Substitutions in a minibinder against bifunctional adenosylcobalamin biosynthesis protein

The target is the bacterial bifunctional adenosylcobalamin biosynthesis protein.

Target sequence: MLKIDSNCRLILISGGARSGKSSTALELARKAGEERLFIATAQAFDQEMTDRIEQHKLERPDFQTLEKTADLGENFAEGKVWDAVVIDCLTLWLSSLIFSDKTDAECEASIYHDLSQLSQSCKTLILVSNEVGLGIVPEHALSRRFRDLNGRLQQGIGRSAKEVYFTVMGFRIPLHSFQAGQ

Starting binder sequence: QEYPGLSPEQVERFRRAGRELGKSEEKIEKTIRELSEFAAFLKEHTDDPNISPYYFLAALKRQ

Computed backbone of the complex, before any changes:
């Protein structure tokens, strides 16, 4: 069960590729305050990806950037409380875990642990993920495992989130407004 | 080329890494195919899909 610090507002943003997820996350982080951390879960394994990461950093000079895929909560609990932390994205974060020796439950627990730890160090925690479950079920076992696990993670995170958005065509739908009194 | 989610350079790097670990060509090619299929899936559904060499090594060890 995901446990978020009581002083942290968890926001989940999901949507398809090129739907406006990242721009929505940055907008919400900017509204939350001026002390902003961006955690990039993409890993640079070639010069093309390195250049892309550096270009993205130039596009958000008002954020500090951390490139990390493991132990995301480590070293933050010791002093600084961010106004906002953006994690972009759960999809690539999960990709780094499913190739390990971890079971699905251990992957979920690892992500939940890191989110819980991070929540102690920020007032608003924004998690970006991709919707990968609306298409045809993939033919291949690894892709099916990823699709199913990503979906379960988003459900669990969504139950603990204060706000949940689905982005499509550059618009955001506030799904959390329909849960209790639709 | 039969690995659409990976570049030919990536495929050759993975072959070399698998041979250096003493894995059979059959296991190497099977692992590359599985990664290619996953990479193609991610490319369809995400904005910045990339497959780490470490994913290949981890996947090869699991077989």
């Amino acid at each position: 069960m995901l446990k978020i610090d009581s002083n942290c507002r968890l926001i989940l943003i999901s949507g398809g590729a090129r739907s406006g997820k990242s721009s929505t996350a940055l907008e919400l982080a900017r509204k939350a305050g001026e002390e902003r951390l961006f955690i990039a879960t993409a890993q640079a394994f070639d010069q093309e990806m390195t250049d892309r990461i550096e270009q993205h950093k130039l596009e958000r000079p008002d954020f500090q950037t951390l490139e990390k895929t493991a132990d995301l909560g480590e070293n933050f609990a010791e002093g600084k409380v961010w106004d906002a932390v953006v994690i972009d994205c759960l999809t690539l974060w999960l990709s780094s875990l499913i190739f390990s020796d971890k079971t699905d439950a251990e992957c979920e627990a690892s992500i939940y642990h890191d989110l819980s730890q991070l929540s102690q160090s920020c007032k608003t925690l924004i998690l970006v993920s991709n919707e990968v479950g609306l298409g045809i079920v993939p033919e291949h076992a690894l892709s099916r495992r990823f699709r199913d696990l990503n979906g379960r993670l988003q459900q669990g995170i969504g139950r603990s989130a204060k706000e949940v958005y689905f982005t499509v065509m550059g618009f955001r739908i506030p799904l959390h407004s329909f849960q209790a009194g639709q | 080329q039969e690995y659409p989610g990976l570049s030919p350079e990536q495929v050759e790097r993975f072959r070399r890494a698998g041979r250096e670990l003493g894995k059979s060509e059959e296991k190497i090619e099977k692992t590359i195919r599985e990664l290619s299929e996953f990479a193609a899936f991610l490319k369809e559904h995400t904005d910045d899909p990339n497959i780490s060499p470490y994913y290949f090594l981890a996947a090869l060890k699991r077989q």

All structures here are predicted, and every binding outcome is computed from their interfaces rather than measured.

1. For Y55L/R62G, the short version is likely no change in binding. Binder Y55, in helix 3, lies against target S95, S96 and F99 and hydrogen-bonds to the S96 backbone, while R62, in the tail, contacts target F99 and the S100 backbone. Both replacements only graze this surface. The binder repositions, and its R13 gains salt bridges to target D46 and E48, which may offset the losses. The starting design remains the current lead.

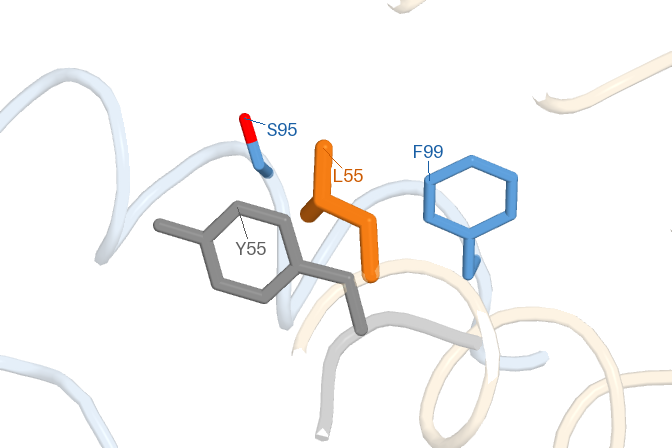
Y55L near target S95 and F99, with the old binder laid onto the new pose, the old side chain in gray, the new one in orange and target residues in blue. Only one of the repeated predictions is pictured each time, with dashes for its possible hydrogen bonds; the text follows the consensus of the predictions, so the two can differ.

2. Applied to the current lead, R13M/S52I is predicted to disfavor binding. Binder R13, in helix 1, only brushes target F45, while S52, in helix 3, rests against it. The mutant has no reliable placement on the target. Lost charge or added bulk near the ring could be responsible, and neither substitution is kept.

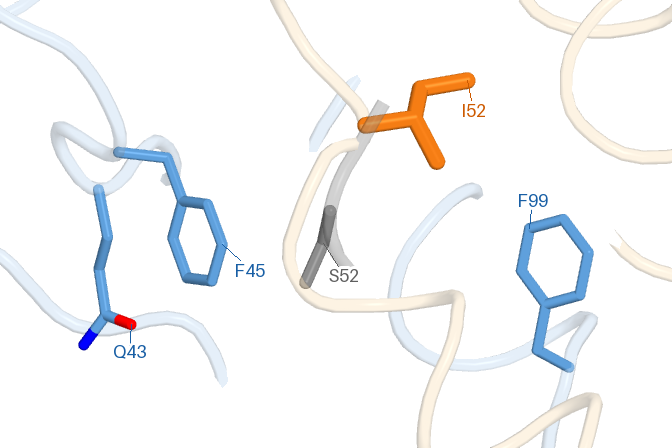
S52I with target Q43, F45 and F99.

3. With A39G/H45Y, binding is expected to increase relative to the current lead. Both positions lie in binder helix 2, where neither alanine nor glycine at 39 makes steady contact. Y45, like the histidine, touches target V132 and forms a backbone hydrogen bond to N130. Its larger ring may suit the nonpolar valine better, although the substitutions are not tested separately. Elsewhere, binder N50 gains contacts with target A42 and L92, and R13 bonds to the target F45 backbone. This mutant becomes the current lead.

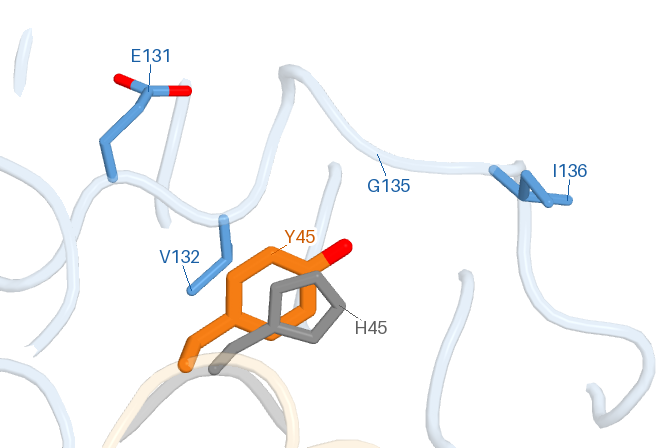
H45Y with target E131, V132, G135 and I136.

4. In short, R13F/A59T likely binds far worse. Binder R13 hydrogen-bonds to the target F45 backbone, whereas phenylalanine has no side-chain donor and finds no steady partner. In helix 3, T59 gains a hydrogen bond to the backbone of target F99, which alanine only grazes, but binder Y55 and A58 lose contact with target S95 and F99, respectively. Either helix may be less well seated, and the pair is discarded.

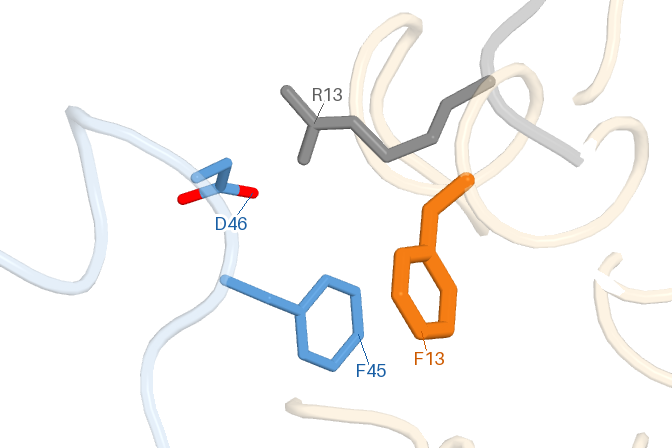
R13F with target F45 and D46.

5. Introduced into the current lead, F38L/Y55F is predicted to favor binding. In binder helix 2, L38 retains the phenylalanine's contacts with target S95, F99 and F146 but not L142. F55 gives up the tyrosine's hydrogen bond to the target L92 backbone and lies against L92, S95 and F99. Slightly smaller, wholly nonpolar side chains may fit this largely hydrophobic patch more easily. The binder also resettles, with R13 contacting target F45 and E48 and forming a salt bridge to D46. Both substitutions are carried forward.

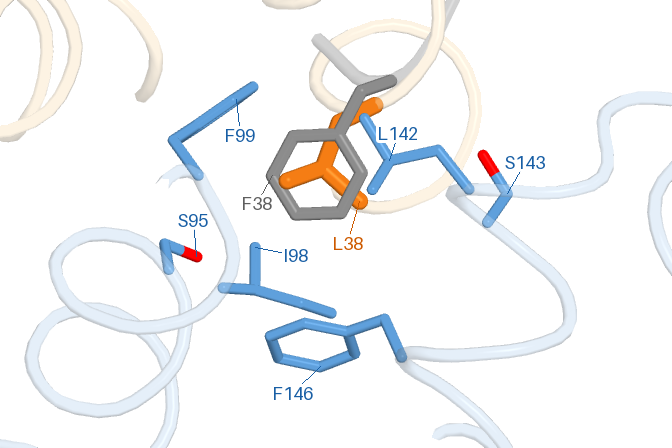
F38L with target S95, I98, F99, L142, S143 and F146.

6. Once R13I/D47S is introduced, binding is expected to fall far below that of the current lead. Binder R13 forms salt bridges with target D46 and E48. D47, in the loop after helix 2, pairs with target K21 and hydrogen-bonds to the R18 backbone. The mutant yields no dependable complex, plausibly because uncharged residues replace complementary charges at two sites. It is not retained.

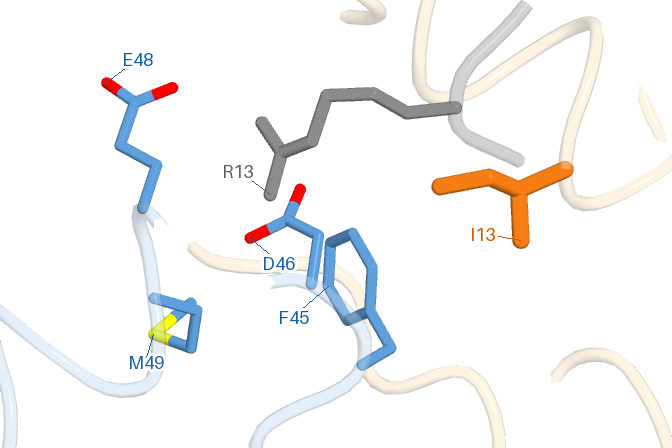
R13I with target F45, D46, E48 and M49.

7. For Q10E/A17K, the brief verdict is likely no change in binding. Both positions are in binder helix 1, and residue 10 has no steady target contact in either form. K17 touches target F45 as alanine does, presumably through its nonpolar stem, and adds no salt bridge. The current lead is unchanged.

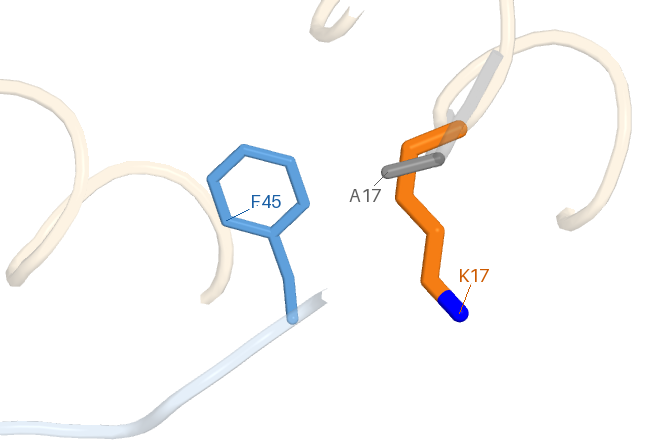
A17K with target F45.

8. Applied to the current lead, L42A/A59F strongly disfavors binding in the prediction. Binder L42, in helix 2, contacts target T91 and F146, and A59 sits against target F99. No convincing binding mode emerges for the mutant. Shortening the leucine may leave a cavity, while a ring at 59 may crowd F99. Neither is kept.

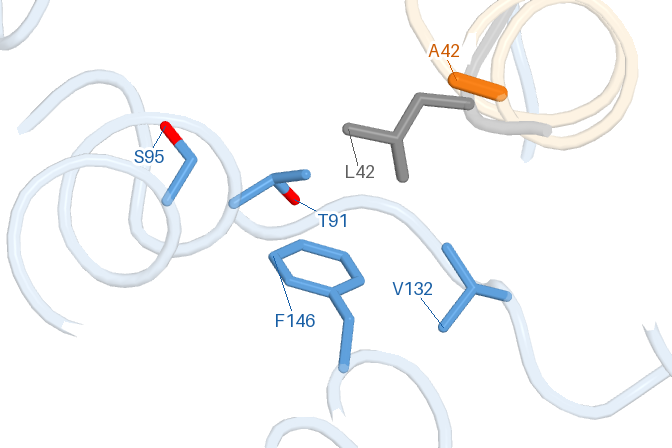
L42A with target T91, S95, V132 and F146.

9. With F41Y/L42R, binding is expected to decrease sharply. Binder F41, in helix 2, nestles among target V132, P138, S143 and R147, and binder L42 meets target T91 and F146. The mutant cannot be placed reliably. Burying a hydroxyl or a charge on this largely nonpolar surface is probably costly, and the pair is set aside.

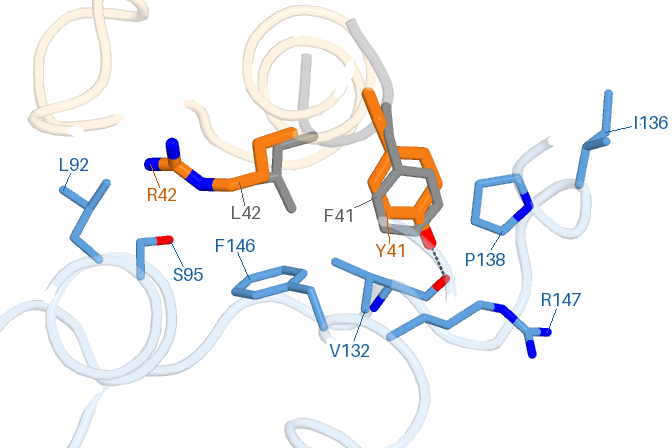
F41Y/L42R with target L92, S95, V132, I136, P138, F146 and R147.

10. The short version for F14M/L35I is likely better binding. In binder helix 1, M14 keeps the phenylalanine's contact with target F45, and in helix 2, I35 keeps the leucine's contact with target F99. Binder Y54 gains a contact with target I53, but several others disappear, including that of binder P53 with target F45. The contacts do not clearly explain the gain. This mutant becomes the current lead.

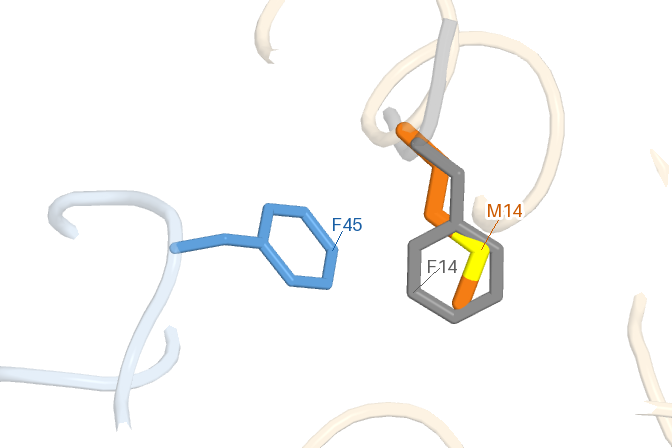
F14M with target F45.

11. Added to the current lead, L38K/R62K is predicted to disfavor binding strongly. Binder L38 lies against target F99 and F146, while R62 touches target F99 and S100 and hydrogen-bonds to the S96 backbone. The mutant finds no dependable orientation. Because glycine at 62 is tolerated in mutant 1, a charge beside the two aromatic rings is the more plausible cause. The pair is dropped.

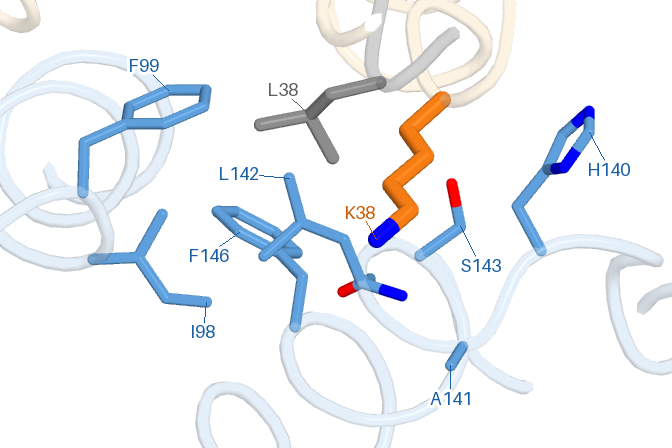
L38K, with the mutant laid onto the earlier design's pose, beside target I98, F99, H140, A141, L142, S143 and F146.

12. For the F41N/A58E mutant, binding is expected to drop far below that of the current lead. Binder F41 occupies the site around target V132 and P138, and A58, in helix 3, touches target S96. No reliable complex forms in the model. Asparagine probably cannot replace the ring's nonpolar surface, and glutamate may fit poorly at a close contact. Neither is retained.

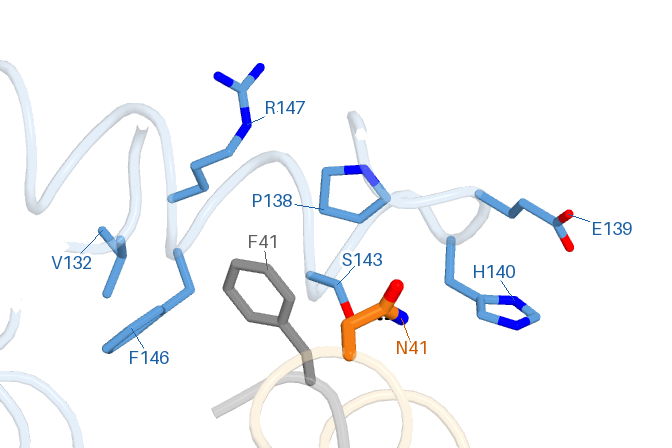
F41N with target V132, P138, E139, H140, S143, F146 and R147.

13. Put briefly, F41Q/I51H likely binds far worse. Binder F41 again gives way to a polar amide beside target V132 and P138, while I51, in helix 3, is a hydrophobic partner for target L92. The mutant's placement is unresolved. All three replacements of F41 add polarity and fare badly, suggesting a preference for a nonpolar ring, though each has a companion substitution. The current lead stands.

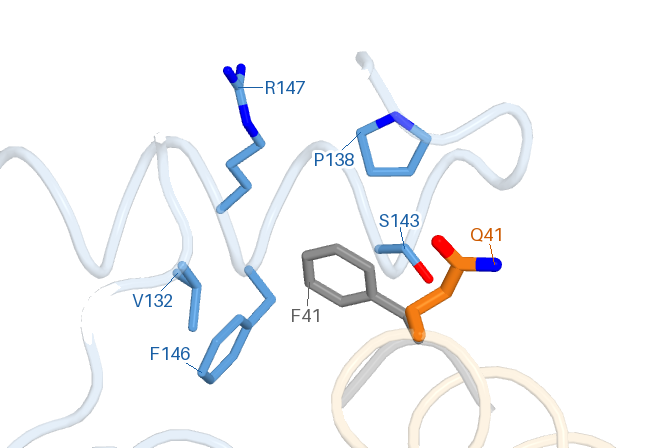
F41Q with target V132, P138, S143, F146 and R147.

14. Applied to the current lead, F55K/A59L is predicted to weaken binding greatly. Binder F55 covers target L92, S95 and F99, and A59 meets F99 one helical turn later. The model gives the mutant no settled position. Tyrosine, leucine and phenylalanine are all accommodated at 55, so lysine's charge may be the obstacle, as may the bulk at 59. Both are discarded.

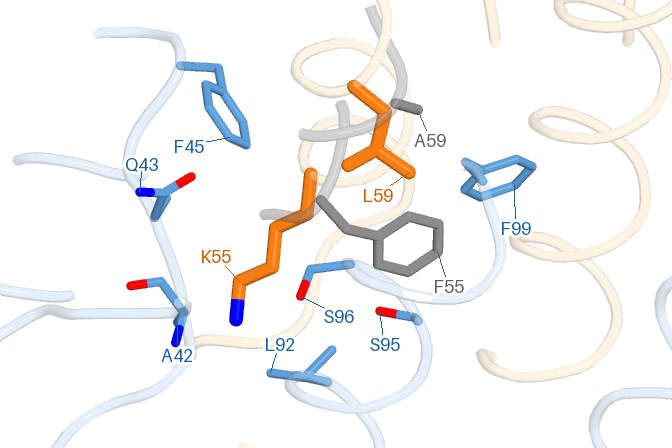
F55K/A59L with target A42, Q43, F45, L92, S95, S96 and F99.

15. Once E37Q/A59K is introduced, binding is expected to decrease steeply. Binder Q37, in helix 2, still touches target H140, and K59 still touches target F99. However, binder R13 loses its contact with target F45 and its salt bridge to E48. The longer side chain at 59 may displace the binder, although the local contacts do not establish this. The mutant is not kept.

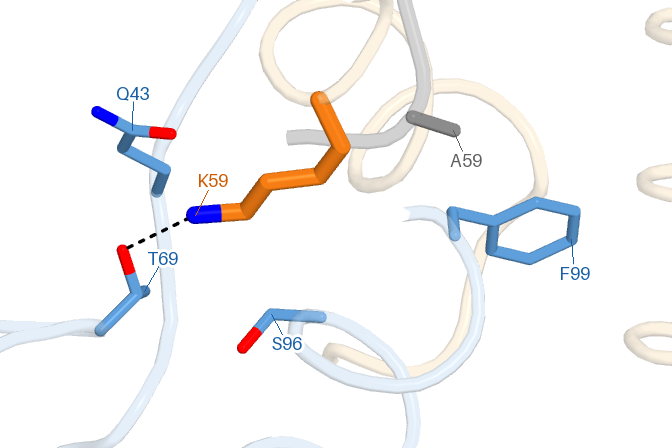
A59K with target Q43, T69, S96 and F99.

The best design overall is mutant 10, which carries F14M/L35I/F38L/A39G/H45Y/Y55F. It has a confidently modelled interface and is predicted to bind far better than the starting design.

Final binder sequence: QEYPGLSPEQVERMRRAGRELGKSEEKIEKTIREISELGAFLKEYTDDPNISPYFFLAALKRQ

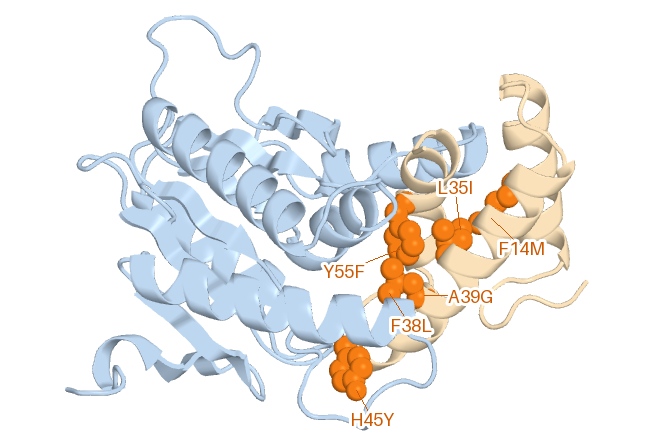
The whole final complex, with the target in pale blue, the binder in pale orange and side chains that differ from the start as orange spheres.

The predictions favor a hydrophobic binder face with complementary charges at its edges. Binder I35, L38, L42, I51 and F55 supply nonpolar side chains to the surface around target L92, F99 and F146. Aromatic binder residues F41 and Y45 meet target V132, with F41 also reaching P138, while binder M14, A17, F56 and L57 surround target F45. The favored charges are binder R13, facing target D46 and E48, and binder D47, facing target K21.

The predictions argue against removing those charges, making position 41 polar, shortening L42, or placing a positive charge at 38, 42 or 55. Position 59 appears to need a small residue, since all four mutants that enlarge it are predicted to bind far worse. Binder positions 10, 17 and 62 seem more permissive. Because all substitutions are tested in pairs, these preferences for single positions remain inferences.